Editing a minibinder against a bacterial cupin

The starting design was a 68-residue helical minibinder, set against a cupin from a Bacillota bacterium. Its second helix lay across the target's strands, touching Y56, Y58, L100 and I102 and forming salt bridges with E80. Its third helix ran from target F7 and I8 to the strands and loop between F27 and V35. All structures and binding changes here were predicted computationally, and none was confirmed by measurement.

Target sequence: MKKFPEFIRNEKNRVPDAPEGMEGFVFDGADGSQVVLWENSSGGSVGLHSHDYWEYCYVLDGVYEGIVDGKPVTLGPGDECVIPPGVPHEGKHSANYRALDIFGGQRVKR

Starting binder: MTREEEIEEALKEFAEFLQEAQKDFKSPLRGPYLKIIGRHIVRFLEDFPDDEEAIQKYLDIYQNGLKQ

Modelled complex:
Amino acid sequence: MKKFPEFIRNEKNRVPDAPEGMEGFVFDGADGSQVVLWENSSGGSVGLHSHDYWEYCYVLDGVYEGIVDGKPVTLGPGDECVIPPGVPHEGKHSANYRALDIFGGQRVKR
Amino acid sequence: MTREEEIEEALKEFAEFLQEAQKDFKSPLRGPYLKIIGRHIVRFLEDFPDDEEAIQKYLDIYQNGLKQ
Repeated sequence: MKKFPEFIRNEKNRVPDAPEGMEGFVFDGADGSQVVLWENSSGGSVGLHSHDYWEYCYVLDGVYEGIVDGKPVTLGPGDECVIPPGVPHEGKHSANYRALDIFGGQRVKR
Repeated sequence: MTREEEIEEALKEFAEFLQEAQKDFKSPLRGPYLKIIGRHIVRFLEDFPDDEEAIQKYLDIYQNGLKQ
């Protein structure tokens, strides 16, 4: 599995209580947004949810298969998705998954 | 153009974008700005994956802004 560089995988940036099988590394933007770099070696799923801020997602490796605003979405390497505030979404990640998420709010409290 | 020059040009573009976005951005929650921020960071993760210094500079600018 391809992993992010060790300086990204710093323990001080590790997302607490990440979903099982997921590792995340969070960076707080000066503008109040958050970048999270995700790694998932085994695959998994995230249940239906929404949030009151925008989300941008870009898949670096693996595949995301989900439902966004009730419509099926498949993202492979190089694909992106923008989720407006309040839009319900859910999905599953393949094994060997890496992605970048940017949240327009505080997704990870620290 | 050398690899070093490409990296410095890309860093300059990102810094300039963040400065402009801060002028017009009432809230960091606006989707178009997040997309552009994301694409800049992804560009370095994909185009210069072995250049840890460059990637760290991008993340530093993102986290600290253009103040220093």

The first variant was G38->K + R39->Y + E46->Y + Y62->L. Binder G38 grazed the target's strands, R39 paired with target E80, E46 hydrogen-bonded to target Y58, and Y62 to target S33 through V35. Against the target, this variant was predicted to perform far worse than the start. It found no reliable pose, so contacts could not explain the loss.

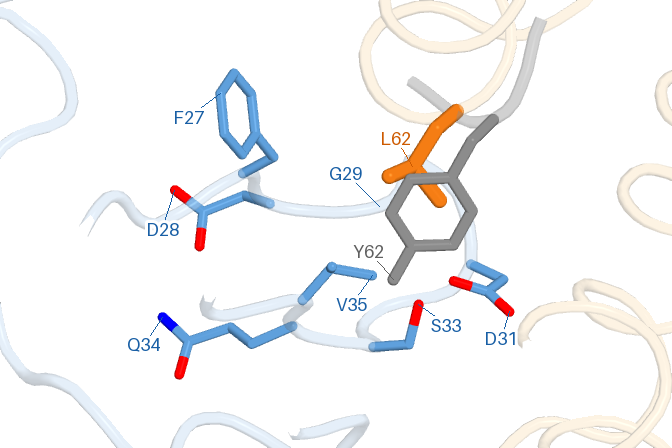
Y62->L near target F27, S33 and V35, with the old side chain gray, the new one orange and target residues blue. The close-ups each come from a single predicted structure, whose polar contacts are dashed; the description keeps to bonds found in a majority of the models.

In K35->F + Y62->H, the lysine had paired with target E80 and the tyrosine had rested on target F27. The edits weakened predicted affinity. F35 touched target Y56 and V82 but could form no salt bridge, while H62 lost target F27 and the backbone bonds to S33 through V35. Either loss could have mattered.

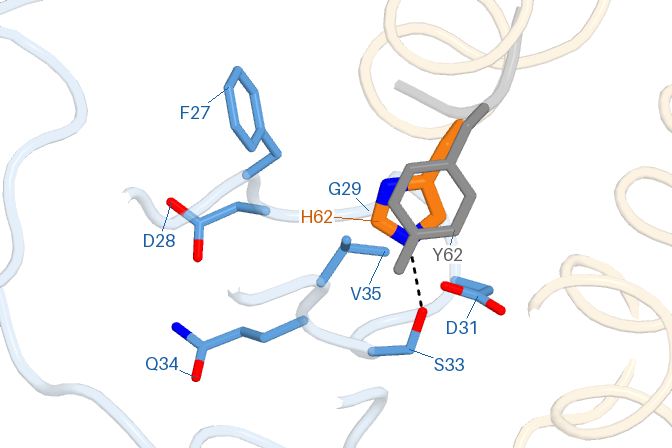
Y62->H beside target F27, G29, S33 and V35.

E52->D + Q56->E changed two residues lying against target F7, the first also touching P5. The modelled effect on binding was a large improvement, making this the current lead. D52 hydrogen-bonded to the backbone of target E6 and F7. Aspartate suits the exposed amides at a helix's start, which may have outweighed repulsion from E6, though neither edit was tested alone.

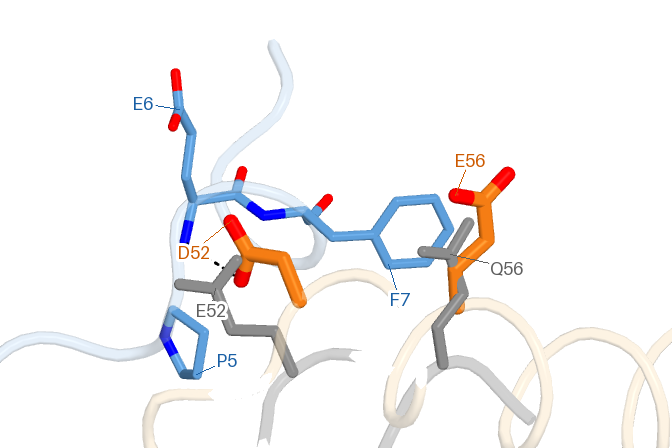
E52->D + Q56->E beside target P5, E6 and F7.

Next came E20->D + S27->G + K35->R + L59->F. The first two positions had no steady contacts, K35 paired with target E80, and L59 touched target F7, I8 and F27. The variant performed better in the prediction and became the current lead, with all four edits carried forward. R35 kept the salt bridge, F59 also reached target L37, and the binder's first helix met target A30 and D31. Fuller packing plausibly contributed.

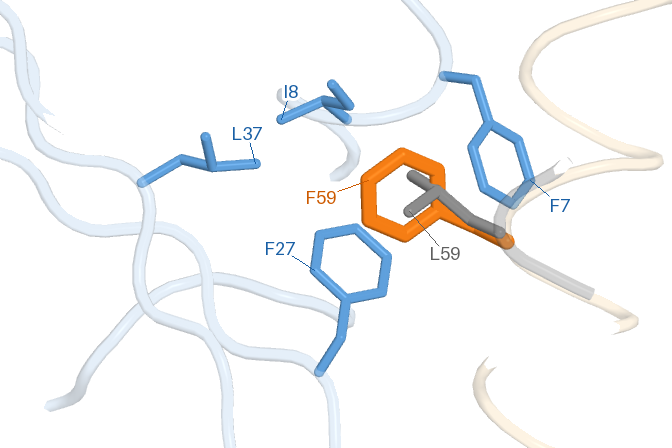
L59->F among target F7, I8, F27 and L37.

L34->A + Y62->K replaced a leucine nestled among target W54, Y56 and I102, and the ring on target F27. Computed affinity weakened sharply. A34 held only target I102, and K62 gained a salt bridge to target D31 but lost F27. The new charge pair apparently could not repay the lost packing.

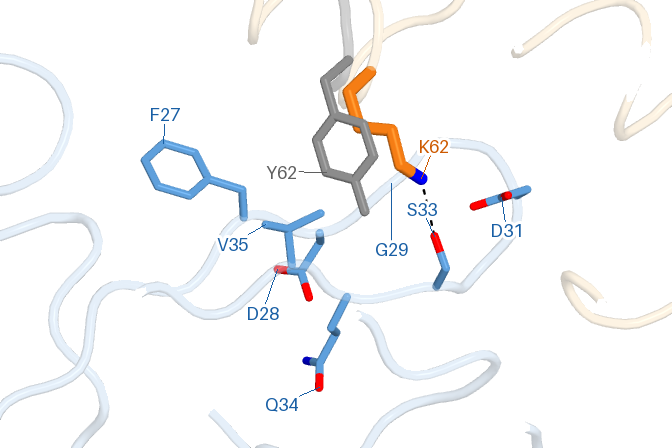
Y62->K near target F27, D31 and S33.

In R35->Q + E46->P, the arginine had paired with target E80, while the glutamate only brushed target L60. The predicted result was greatly reduced binding. Q35 still hydrogen-bonded to target E80, and P46 had no steady contact. Proline may have disturbed the second helix, since it lacks the amide hydrogen that helices use.

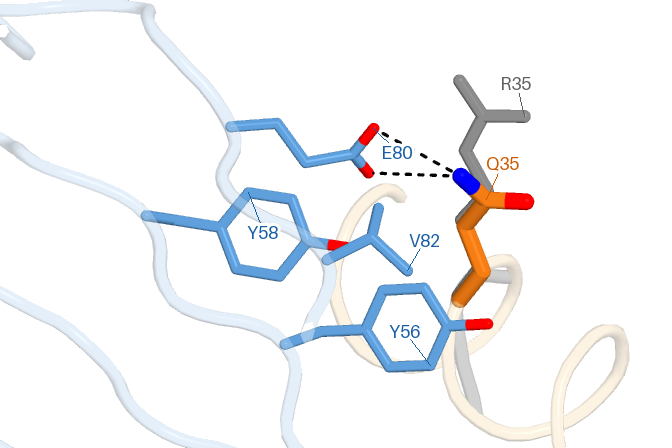
R35->Q beside target Y56, Y58 and E80.

G31->A + R39->L + I41->L altered contacts with target Y56, E80 and L100, respectively. In the model, this variant performed far worse than the current lead. A31 picked up target W54, but L39 lost the salt bridge and L41 only skimmed target L100. Both charge and shape probably counted.

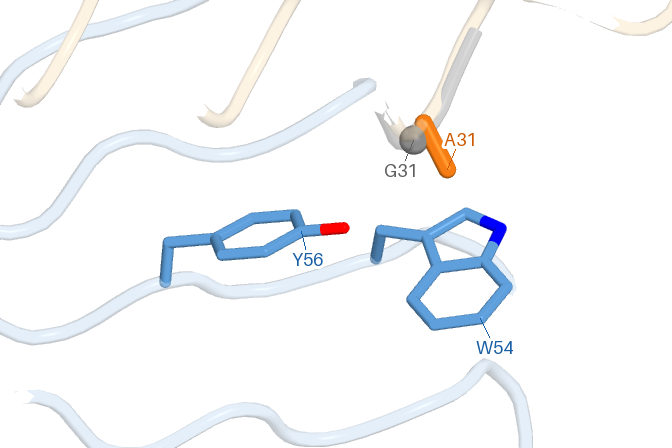
G31->A next to target W54 and Y56.

R35->P + Y62->F changed a partner of target E80 and the tyrosine bonded to target S33 through V35. Predicted affinity weakened. F62 kept the ring packing but, without a hydroxyl, lost those bonds. P35 gave up the salt bridge and may have strained its helix, so the hydroxyl's share remained uncertain.

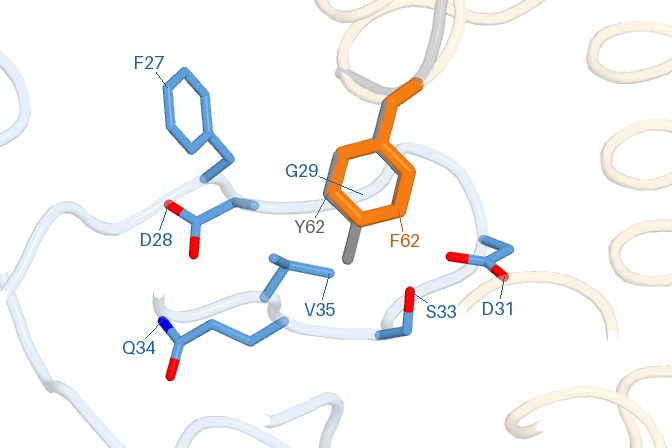
Y62->F beside target F27, S33, Q34 and V35.

With I41->V + F59->Y, the old residues sat on target L100 and in the patch formed by F7, I8, F27 and L37. The computed effect was a steep drop in binding. V41 retained its contact, but Y59 lost target I8 and L37. A hydroxyl may be unwelcome in that greasy patch.

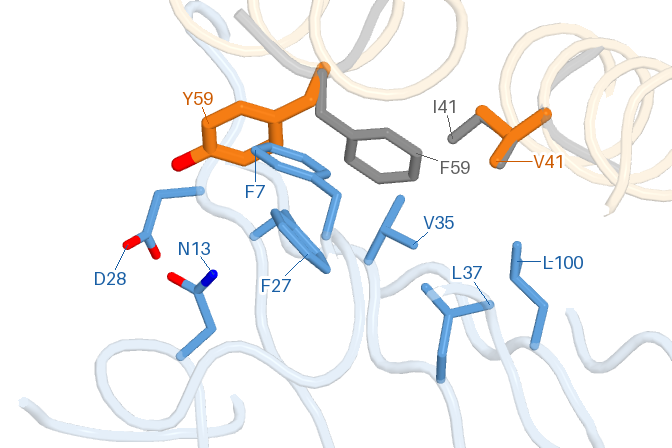
F59->Y + I41->V with target F7, F27, L37 and L100.

I55->M + E56->A + F59->L reworked the helix face covering target P5, F7, I8 and L37. The variant was predicted to fare far worse than the current lead. M55 lost target P5, L59 lost target I8 and L37, and A56 stayed on target F7. Hydrophobic character without the matching shape seemed insufficient.

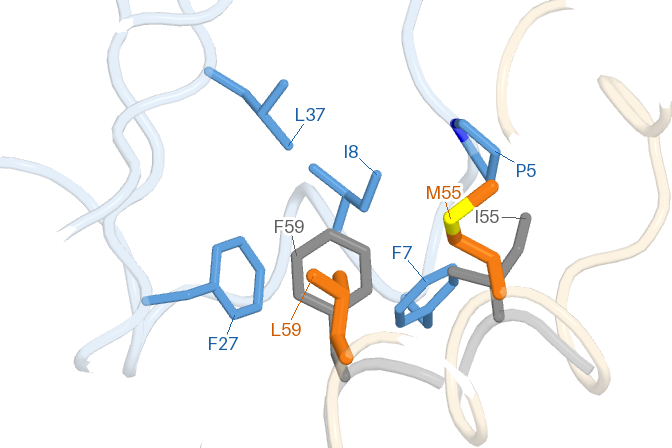
F59->L + I55->M with target P5, F7, I8 and L37.

A21->V + R35->H + L45->K + F59->I edited residues touching target D31, E80, I8 and L37, respectively. Modelled affinity fell sharply. V21 lost its contact, H35 traded the salt bridge for a hydrogen bond, and I59 fell short of target L37. K45 landed near target K2 and R98, where like charges probably repelled.

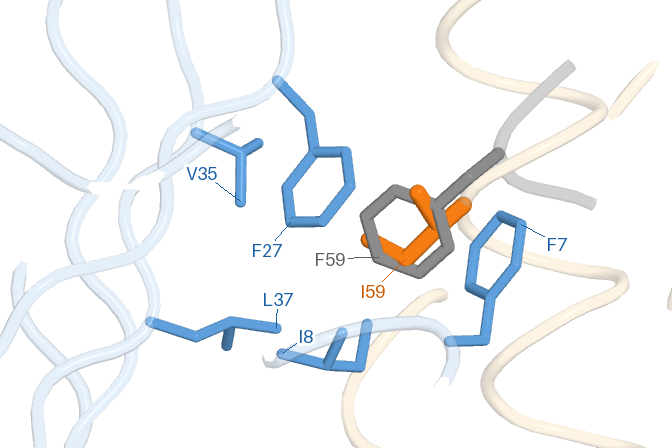
F59->I among target F7, I8, F27 and L37.

In Q22->N + F25->L + L45->R, the first two residues had touched the target's A30 to G32 loop, and L45 target I8. The expected effect was much weaker binding. The smaller N22 and L25 held less of the loop, and R45 sat near target R98, again suggesting that positive charge suited position 45 poorly.

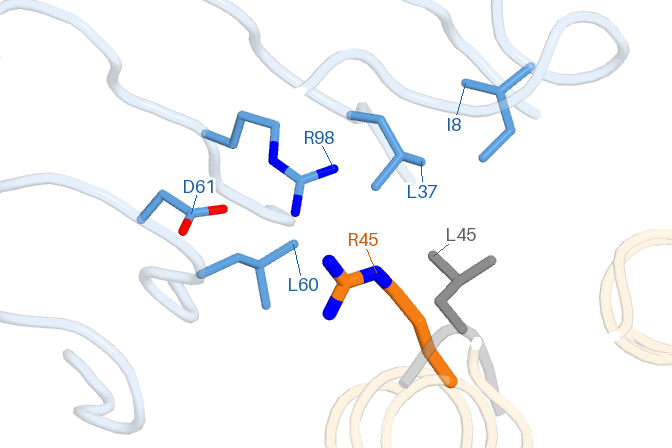
L45->R near target I8, L60 and R98.

R35->N + E56->I + Q63->I changed partners of target E80, F7 and F27. This variant was predicted to perform on par with the current lead, which stayed in place. N35 hydrogen-bonded to target Y58, I56 kept target F7, and I63 made only glancing contact. The salt bridge from position 35 thus looked dispensable, pointing to proline as a likelier cause of the earlier R35->Q + E46->P loss.

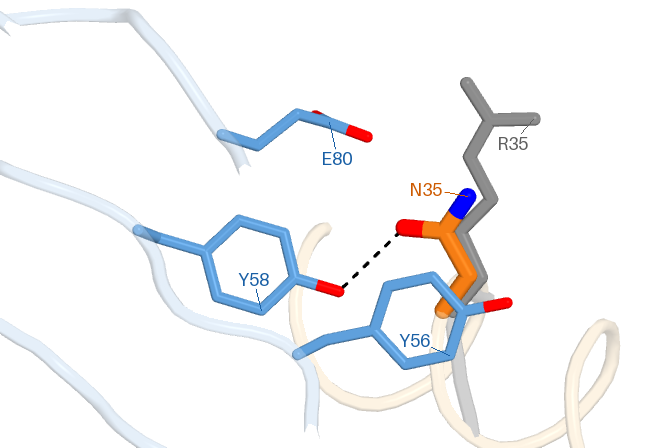
R35->N beside target Y56, Y58 and E80.

L34->H + E46->D replaced the leucine among target W54, Y56 and I102, and the glutamate skimming target L60. The pair weakened computed affinity. H34 hydrogen-bonded to target D31 but lost W54 and F103, while D46 had no steady partner. A polar ring likely fitted this hydrophobic surface less well.

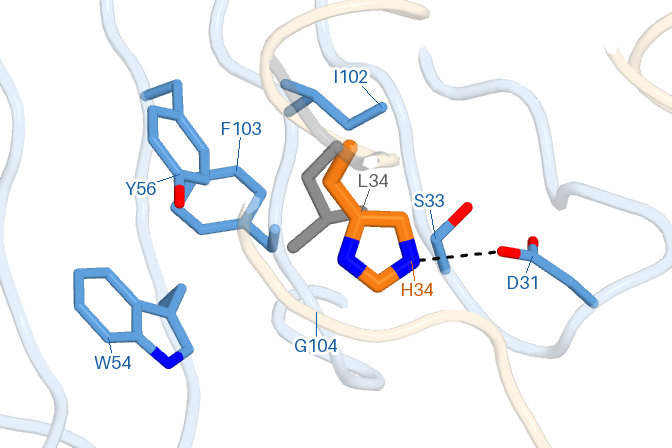
L34->H among target D31, W54, Y56 and I102.

In G31->A + R39->H, the glycine's backbone had bonded to target Y56 and the arginine had paired with target E80. The predicted effect was reduced binding. A31 exchanged its bond for packing against target W54 and V82, and H39 hydrogen-bonded to target Y56 and E80. Both variants that lost this salt bridge also carried A31, so the two possible causes could not be separated.

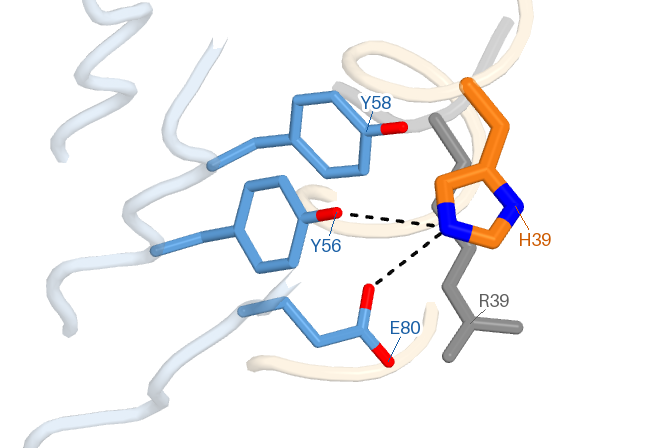
R39->H beside target Y56, Y58 and E80.

L18->K + R30->E + F59->S + Q63->I changed two residues on target D31 and two on target F27. In the model, it performed worse than the current lead. K18 gained a salt bridge to target D31 as E30 lost one, I63 made a backbone bond to target A30, and S59 retained only target F7. Emptying the hydrophobic patch probably hurt.

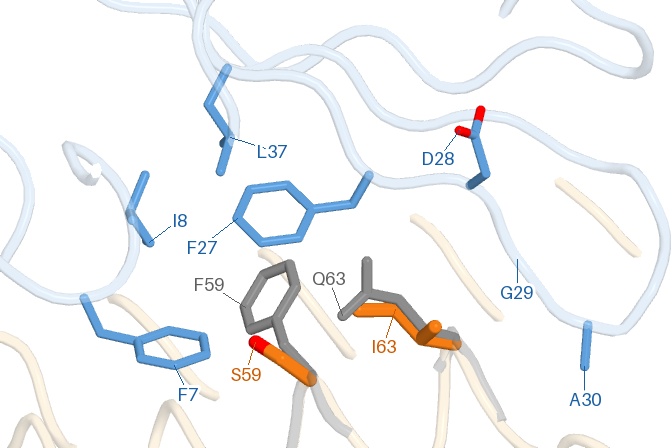
F59->S + Q63->I with target F7, F27, A30 and L37.

D52->N + E56->V + Y62->W edited two residues at target E6 and F7, plus the tyrosine bonded to target S33 through V35. Predicted affinity declined. N52 and V56 preserved their predecessors' bonding and packing. W62 packed broadly but lost the backbone bonds to that stretch, suggesting that a bigger ring could not replace the hydroxyl.

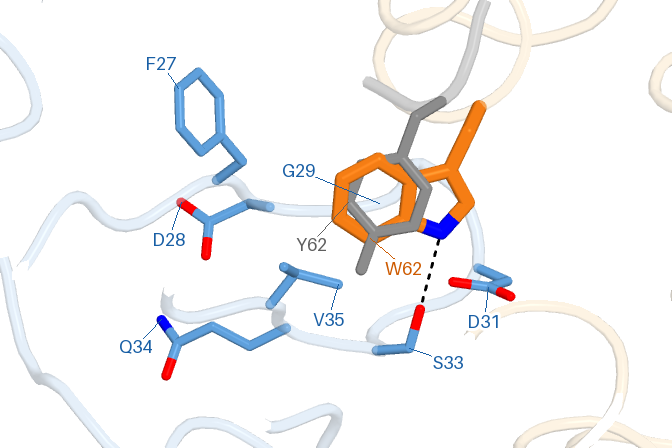
Y62->W beside target F27, S33, Q34 and V35.

In A21->S + K57->R + Q63->E, the alanine had touched target D31, the lysine had no steady partner, and the glutamine lay on target F27. The computed effect was improved binding, and all three edits were kept. S21 added a hydrogen bond to target D31, R57 stayed clear, and E63 grazed target F27 through A30 and R110. The new bond, or attraction to R110, may have helped.

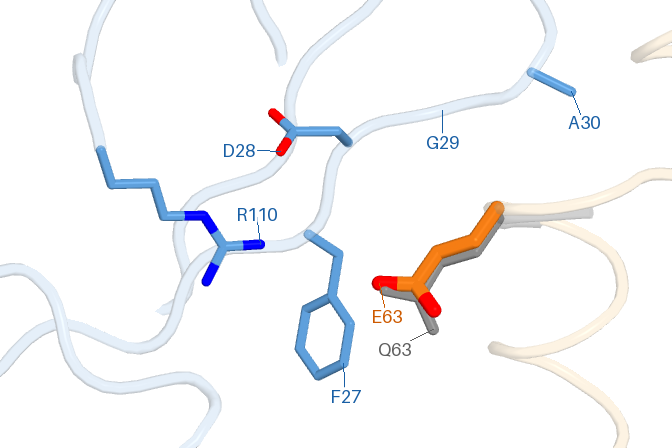
Q63->E near target F27, A30 and R110.

That variant was the best overall, predicted to bind far better than the start, with a confidently modelled interface. It carried E20->D + A21->S + S27->G + K35->R + E52->D + Q56->E + K57->R + L59->F + Q63->E.

Final binder: MTREEEIEEALKEFAEFLQDSQKDFKGPLRGPYLRIIGRHIVRFLEDFPDDDEAIERYFDIYENGLKQ

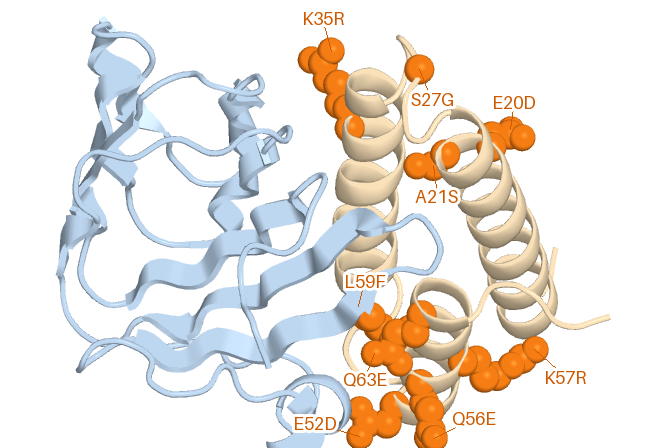
The final complex, with the target pale blue, the binder pale orange and side chains that differ from the start as orange spheres.

Although edits always came in groups, the predictions favored a recognizable pattern of well-fitted hydrophobic residues edged by polar bonds. On the binder's third helix, that meant phenylalanine at 59 to reach target L37, tyrosine at 62 for both ring and hydroxyl, isoleucine at 55, and aspartate at 52 near target E6. On the second, it meant leucine at 34 and 45, isoleucine at 41, glycine at 31, and arginine at 39 facing target E80. Binder S21 and R30 supplied polar partners for target D31, while positions 35, 56 and 63 appeared more forgiving. The predictions disfavored variants with proline in the second helix, positive charge at 45, a small or polar residue at 34, or any tested replacement for F59 or Y62.